# Around a Tryptophan: Redesigning a Small Binder for CowN

A tryptophan sits at one end of this site, with a tyrosine close by in sequence and an arginine right beside it. It belongs to CowN, an alphaproteobacterial protein that helps sustain nitrogen fixation, and the binder facing it is a 70-residue helical minibinder. The structures here, and the verdicts on binding, come from computer prediction; nobody has measured them.

Target, CowN: MNDQTPDRYVTFMGIACDTNADRLCEMLAARMAGNDSRWVAYFEKKLAENAQMGHDRLRFIGAQVNALMSFFEEEDDEAALALLWHIEHHCL

Starting binder: SKMYELFISYIENGERKKLSEELKGFPKQKEKVIILLDAINEQYRSGLLTKEEKEKLIEKQAKEVEKVIN

Modelled complex:
């Protein structure tokens, strides 16, 4: 992507953090589609709340790390688990 | 542990002052853990976590915070 911001993430790792957060949320949406997991309704609610408050996706991930881990484990999504681990340890 | 008991007291009794005092030198860590504890409590109250899963997650967070402040 051609424009790297916001201010609180302007470091080498901060720029990648917003990109990685966007990617994790895309992976989440893909796994939620057509899925009957108990977590889907919860994430739909929390995503809507986060957006209504004007909070960015990194804020959503930081609040929901444990739920995201449980969901991606249930789904055996190793790529999402690896990205979540990276976000947790470098961006949160 | 002391941090675990502070987290339990925050969730069950709303005791924020003692938690804030213990983390006064770590404002970013304090903000982060409050957000996580509120989420864990919501998940438990919504039936998404068992009591045992909630307690395990709280203990994990207590250990993580203790690593940061010690």
């Amino acid at each position: 992507m051609n424009d790297q911001t916001p201010d609180r993430y302007v470091t080498f790792m901060g720029i990648a953090c917003d990109t990685n957060a966007d990617r994790l949320c895309e992976m989440l949406a893909a796994r939620m589609a057509g899925n009957d997991s108990r977590w889907v309704a919860y994430f739909e609610k929390k995503l809507a709340e986060n957006a209504q408050m004007g909070h960015d996706r990194l804020r959503f991930i930081g609040a929901q790390v444990n739920a995201l881990m449980s969901f991606f484990e249930e789904e055996d999504d190793e790529a999402a688990l690896a990205l979540l681990w990276h976000i947790e340890h470098h961006c949160l | 542990s002391k941090m675990y008991e502070l987290f339990i007291s925050y969730i069950e009794n709303g005791e924020r002052k003692k938690l804030s005092e213990e983390l006064k030198g770590f404002p970013k860590q304090k903000e982060k853990v409050i957000i996580l504890l509120d989420a864990i409590n919501e998940q438990y109250r919504s039936g998404l976590l068992t009591k045992e899963e909630k307690e395990k997650l709280i203990e994990k967070q207590a250990k993580e915070v203790e690593k940061v402040i010690n």

On the target, Trp39 and Tyr42 offer aromatic surface, flanked by the positive charges of Arg38, Lys45 and Lys46. Further along, Gly62 and Ala63 form a patch of small residues, followed by the more polar Asn66 and Ser70, with acidic Glu73 and Glu88 beyond. In the starting model, the binder's third helix sets Ile35 and Leu36 against Ala63 and pairs Glu42 with the two lysines. Leu48 and Leu49, in the next loop, cover Trp39, and Leu57 on the fourth helix meets Asn66. Each round below changes the reference, meaning the best design so far.

Round 1. L36F + I40D alters two positions on helix 3. Leu36 rests on the target's Ala63, while Ile40 only grazes Asn66. Variant L36F + I40D -> predicted affinity loss, and a large one. The reference stays as it was. The model doesn't place either new side chain reliably, so there are no contacts to interpret. Phenylalanine may be too bulky beside Gly62 and Ala63, and aspartate brings a charge to a formerly greasy position, but the pair can't be separated.

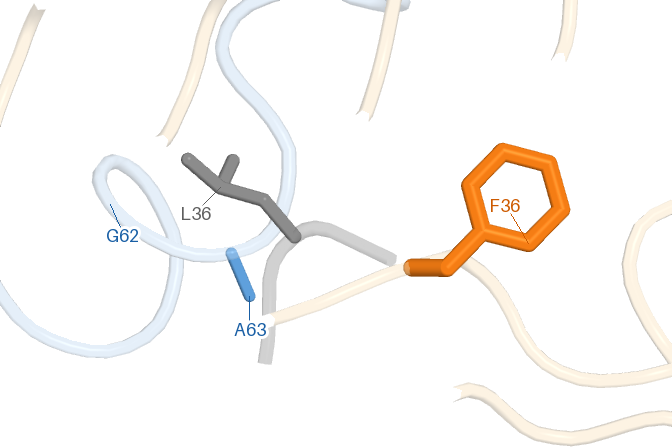
Binder substitution L36F beside target Gly62 and Ala63, laid onto the earlier design's pose, with the old side chain gray, the new one orange and the target's residues blue. Only one of the repeated predictions is pictured each time, with dashes for its possible hydrogen bonds; the text counts only contacts that most of the models share.

Round 2. L36Y + I40M revisits the same two positions, with the same starting contacts: Leu36 on Ala63, Ile40 lightly near Asn66. L36Y + I40M likely makes the binder much looser than the reference, which again stays put. Tyr36 now only brushes Asn66, and Met40 has no lasting contact. The binder's Ala39 moves onto Ala63, but Leu49 lets go of Trp39. A large aromatic ring at 36 may fit poorly against such small target residues, though methionine at 40 could share the blame.

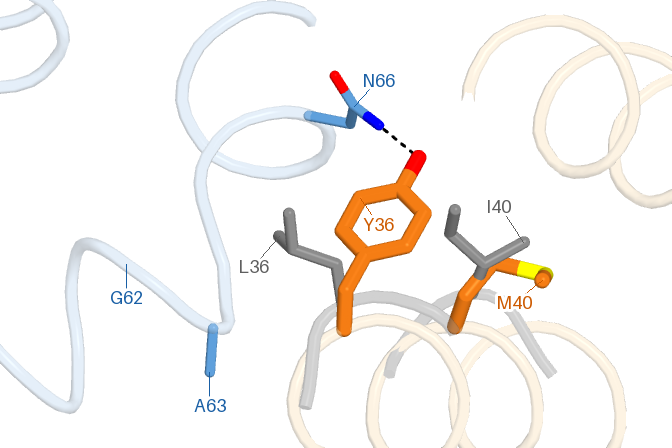
Binder substitutions L36Y + I40M, shown with target Gly62, Ala63 and Asn66.

Round 3. L48M changes a single loop residue. Leu48 packs against Arg38, Trp39 and Tyr42, and its backbone hydrogen-bonds to Arg38. Entry — L48M, binder against the target: a marked predicted regression from the reference, which is kept. Met48 retains the backbone bond and the packing on Arg38 and Trp39 but loses Tyr42. Both side chains are hydrophobic, so the likelier issue is shape: methionine is longer and more flexible than leucine.

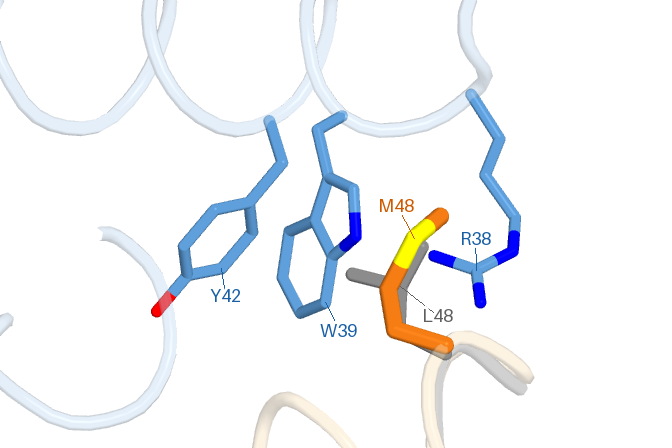
Binder substitution L48M near target Arg38, Trp39 and Tyr42.

Round 4. I35F puts an aromatic ring on helix 3 in place of an isoleucine that packs on Ala63. Predicted binding with I35F worsens badly, and the reference carries on unchanged. Phe35 sits against Arg59 instead of Ala63. Elsewhere, Leu48 loses its backbone bond to Arg38 and Leu49 its packing on Trp39. The larger side chain probably doesn't fit where isoleucine did, and the loop contacts suffer along with it.

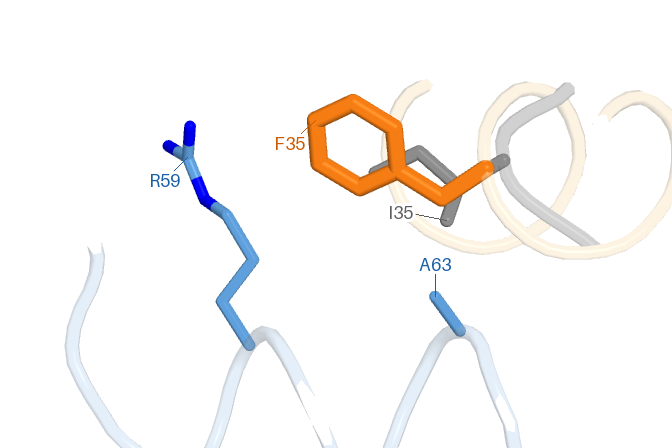
Binder substitution I35F, with target Arg59 and Ala63.

Round 5. L48I + L49Q works on both loop leucines. Leu48 covers Arg38, Trp39 and Tyr42; Leu49 packs on Trp39. Here's my read on L48I + L49Q: probably a loss in affinity, so the reference remains. Ile48 and Gln49 keep all of those contacts, and the binder's Glu53 even gains a salt bridge with Arg38, while Gln43 gives up its hydrogen bond to Gln64. Contacts alone don't account for the drop. One possibility is that polar glutamine is a weaker partner for tryptophan than leucine is.

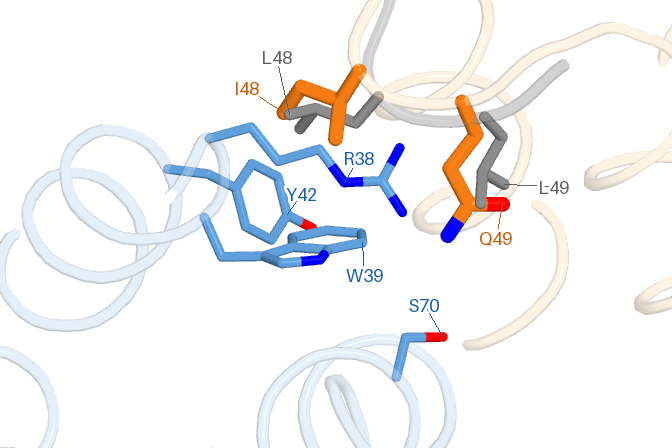
Binder substitutions L48I + L49Q around target Arg38, Trp39, Tyr42 and Ser70.

Round 6. S46L + L57F touches two separate places. Ser46, near the end of helix 3, has no lasting contact with the target; Leu57, on helix 4, packs on Asn66. Modeling suggests that, upon S46L + L57F, the binder gains affinity for the target. Both substitutions are carried forward. Leu46 now packs on Tyr42, and Phe57 keeps hold of Asn66. Lys60 also forms a salt bridge with Glu88, although Glu42 gives up its packing on Tyr42. Added hydrophobic surface is a reasonable explanation, but the round doesn't show which substitution matters more.

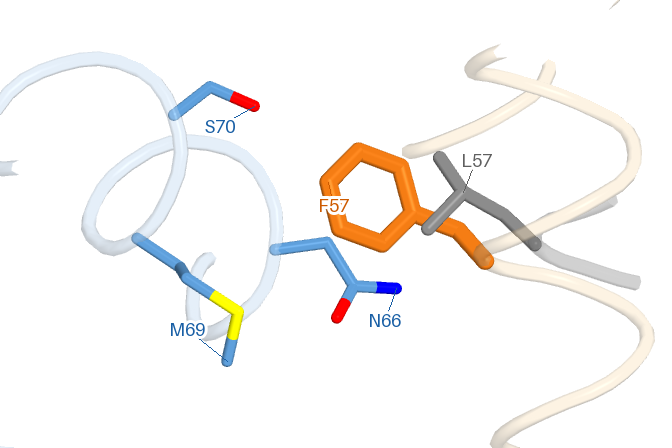
Binder substitution L57F facing target Asn66, Met69 and Ser70.

Round 7. I35Y returns to the isoleucine that packs on Ala63, this time with a ring that carries a hydroxyl. Variant I35Y -> predicted affinity loss; the reference keeps Ile35. Tyr35 packs on Arg59 and hydrogen-bonds to it, much as Phe35 turned to the same arginine. Lys32 also reaches Leu92, and Glu42 packs on Tyr42 while coming close to the like-charged Glu49. The new contacts evidently don't compensate in the model, perhaps because the bulkier side chain gives up the snug match with alanine.

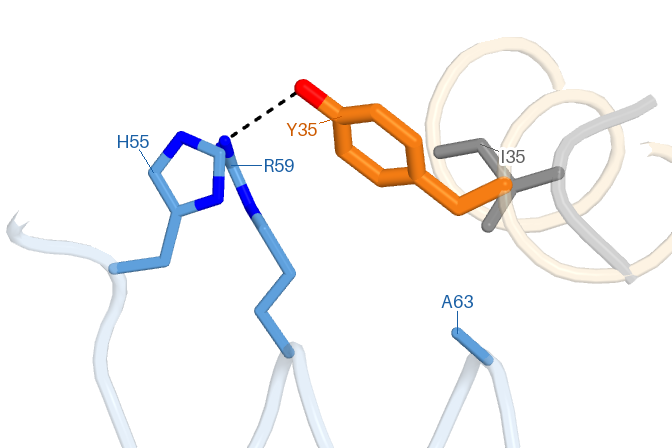
Binder substitution I35Y, with target His55, Arg59 and Ala63.

Round 8. E31H + F57T pairs a residue at the edge with one nearer the center. Glu31 just skims Arg59, and Phe57 packs on Asn66. E31H + F57T likely makes a looser binder than the reference, which is retained. His31 still only skims Arg59, and Thr57 still meets Asn66. The contact pattern hardly changes, so any reason is tentative: threonine offers far less surface than phenylalanine, and histidine gives up glutamate's negative charge near an arginine.

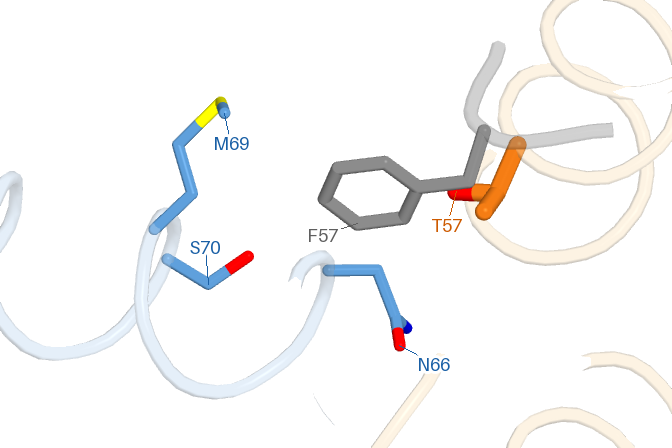
Binder substitution F57T near target Asn66, Met69 and Ser70.

Round 9. E31V + L48G combines the same edge position with the loop leucine. Glu31 lightly touches Arg59; Leu48 packs on Arg38, Trp39 and Tyr42 and offers its backbone to Arg38. Entry — E31V + L48G, binder against the target: a large predicted regression from the reference, which doesn't change. Neither new residue is placed with confidence. Glycine has no side chain to cover the aromatic pair, which may be much of the problem, though valine's part can't be ruled out.

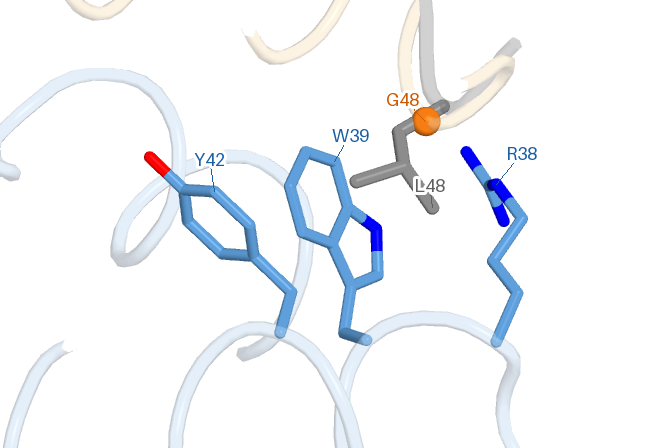
Binder substitution L48G beside target Arg38, Trp39 and Tyr42, laid onto the earlier design's pose.

Round 10. L36I makes a subtle swap on helix 3. In the current reference, Leu36 lies lightly against Gly62, Ala63, Val65 and Asn66. Predicted binding with L36I improves, and Ile36 joins the reference. It lightly touches the same four residues. Elsewhere, Glu53 gains a salt bridge with Arg38, and Glu42 comes near the like-charged Glu49. Isoleucine has the same size and greasiness as leucine but branches closer to the backbone, which may suit this shallow contact better.

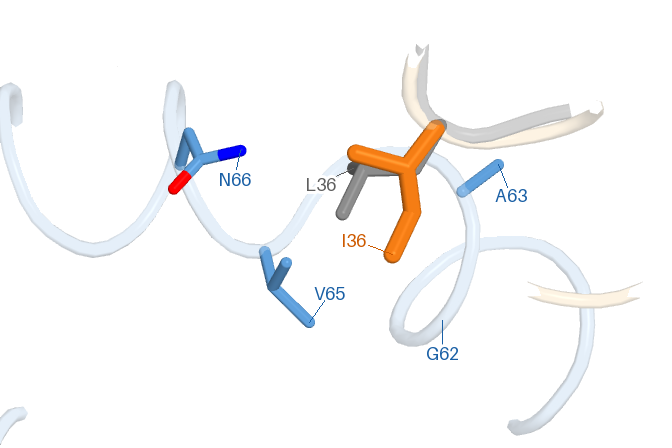
Binder substitution L36I over target Gly62, Ala63, Val65 and Asn66.

Round 11. Q43T + E64M changes helices 3 and 4. Gln43 packs on Trp39 and Tyr42 and hydrogen-bonds to Tyr42 and Gln64; Glu64 has no lasting contact. Here's my read on Q43T + E64M: probably a gain in affinity, and both enter the reference. Thr43 keeps the aromatic packing without the hydrogen bonds, and Met64 packs on Glu88. Ile40 now packs on Asn66. The backbone bond to Arg38 passes from Leu48 to Leu46 and Gly47, and Glu42 loses its salt bridge with Lys45 but also its closeness to Glu49. Removing a negative charge near Glu88 may help, but the two substitutions aren't separated.

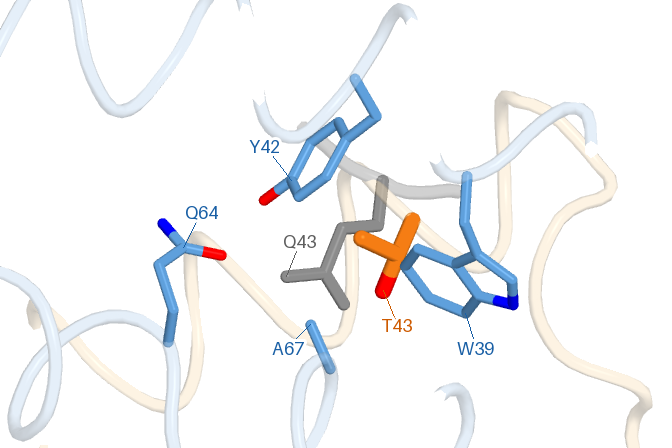
Binder substitution Q43T, with target Trp39, Tyr42, Gln64 and Ala67.

Round 12. E21K reverses a charge on helix 2, where Glu21 has no lasting contact with the target. Modeling suggests that, upon E21K, the binder retains its affinity for the target. The reference keeps Glu21. Lys21 makes no lasting contact either, which fits a position outside the interface.

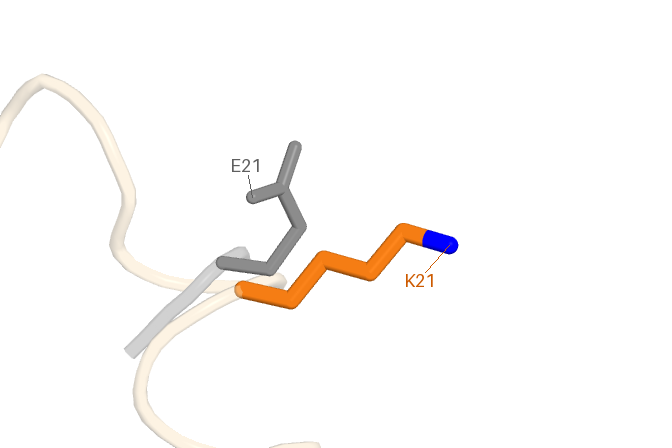
Binder substitution E21K on helix 2, with no target residue close enough to draw.

Round 13. E53T + F57H changes two residues on helix 4. Glu53 hydrogen-bonds to Ser70 but sits near the like-charged Glu73; Phe57 packs on Asn66, Met69 and Ser70. Variant E53T + F57H -> predicted affinity parity, so the reference stays. Thr53 barely meets Ser70. His57 packs on Asn66 and Met69 and hydrogen-bonds to Ser70 and the backbone of Asn66. Lys56 loses its salt bridge with Glu73, while Glu42 regains one with Lys45. Histidine is both aromatic and polar, so it may replace some packing with hydrogen bonds.

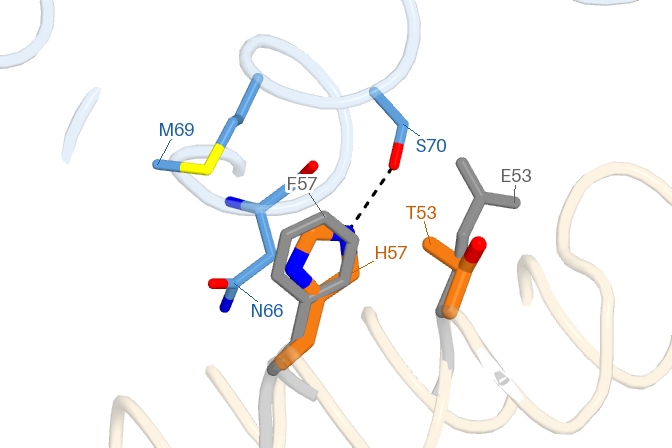
Binder substitutions E53T + F57H at target Asn66, Met69 and Ser70.

Round 14. L46N tests one of the residues brought in earlier. Leu46 packs on Tyr42, and its backbone hydrogen-bonds to Arg38. L46N likely makes the binder neither tighter nor looser than the reference, which keeps leucine. Asn46 holds the backbone bond but drops the packing on Tyr42, while Glu42 gains a salt bridge with Lys45. That added charge pairing may offset the lost hydrophobic contact.

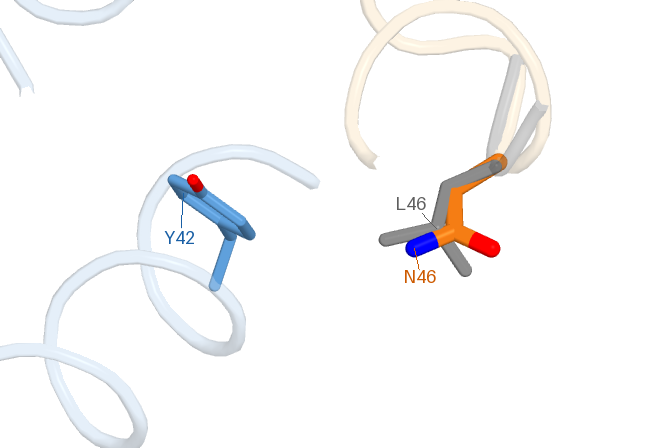
Binder substitution L46N near target Tyr42.

Round 15. L48I tries isoleucine in the loop again, now by itself. Leu48 packs on Arg38, Trp39 and Tyr42. Entry — L48I, binder against the target: a predicted regression from the reference, so leucine stays. Ile48 packs on the same three residues and adds a backbone bond to Arg38, and new salt bridges join Glu42 to Lys45 and Glu53 to Arg38. Against that, Ile40 leaves Asn66, and Leu46 and Gly47 lose their backbone bonds. The tally doesn't settle the matter; isoleucine's different branching may simply fit less well.

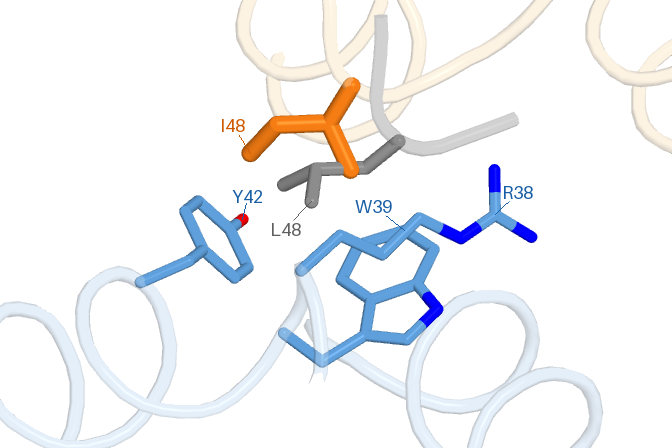
Binder substitution L48I against target Arg38, Trp39 and Tyr42.

Round 16. Q61K puts a positive charge on helix 4, where Gln61 hydrogen-bonds to Asn66 and Glu88. Predicted binding with Q61K holds, and the reference keeps glutamine. Lys61 has no lasting contact, and Lys60 loses its hydrogen bond to Asn66, but Glu42 picks up a salt bridge with Lys45. The glutamine's hydrogen bonds seem to add little overall in the model.

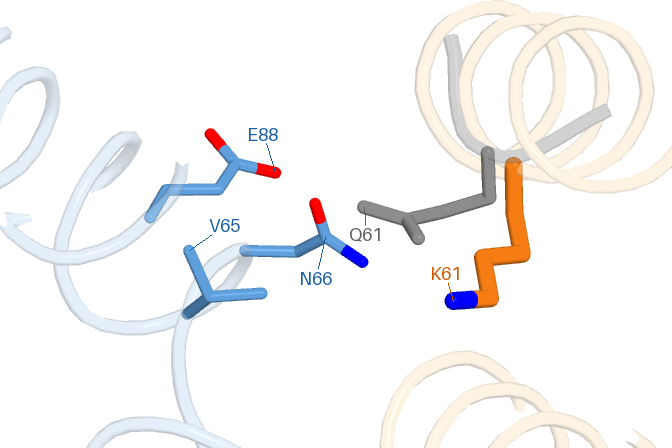
Binder substitution Q61K, with target Val65, Asn66 and Glu88.

The overall best is therefore the design from round 11, which carries L36I + Q43T + S46L + L57F + E64M. It is predicted to bind far better than the starting binder.

Final binder: SKMYELFISYIENGERKKLSEELKGFPKQKEKVIIILDAINETYRLGLLTKEEKEKFIEKQAKMVEKVIN

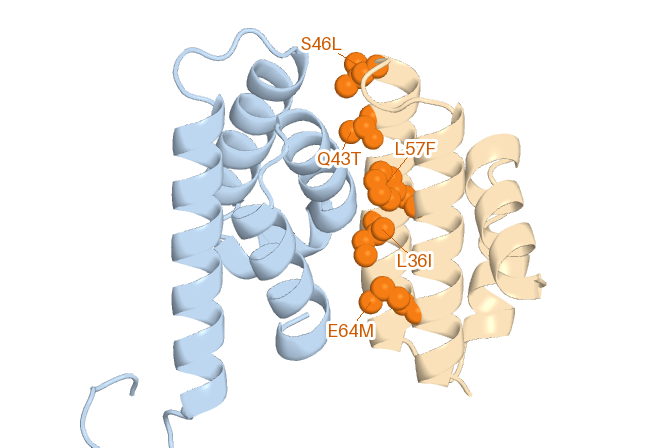
The whole final complex, with the target pale blue, the binder pale orange and the side chains that differ from the start shown as orange spheres.

What does this target want from a binder? Above all, the predictions favor leucine at 48, over Arg38, Trp39 and Tyr42. Methionine and isoleucine each did worse there alone, and glycine did badly in a pair, so being hydrophobic isn't enough. Leu49 adds cover on Trp39, though its only replacement came alongside a change at 48.

Against the small Gly62 and Ala63 patch, the predictions favor compact, branched aliphatic side chains: isoleucine at 35 and at 36. Aromatic rings are best avoided at 35, where two failed alone, and probably at 36, where both came with a change at 40. Isoleucine is also the safer choice at 40, with the same caveat.

Near Asn66, Met69 and Ser70, position 57 seems to suit an aromatic. Phenylalanine arrived in a winning pair, histidine held level in another, and threonine appeared in a losing one. Threonine at 43 and methionine at 64 look favorable together, but their separate contributions are unknown. Position 46 is more forgiving, since asparagine matches leucine there.

Charge plays a supporting role. Glu42 faces Lys46, while Lys56 and Lys60 face Glu73 and Glu88; these pairings make chemical sense, but none of the three binder residues was itself varied. Positions 21 and 61 tolerate lysine, which leaves them open for other design needs.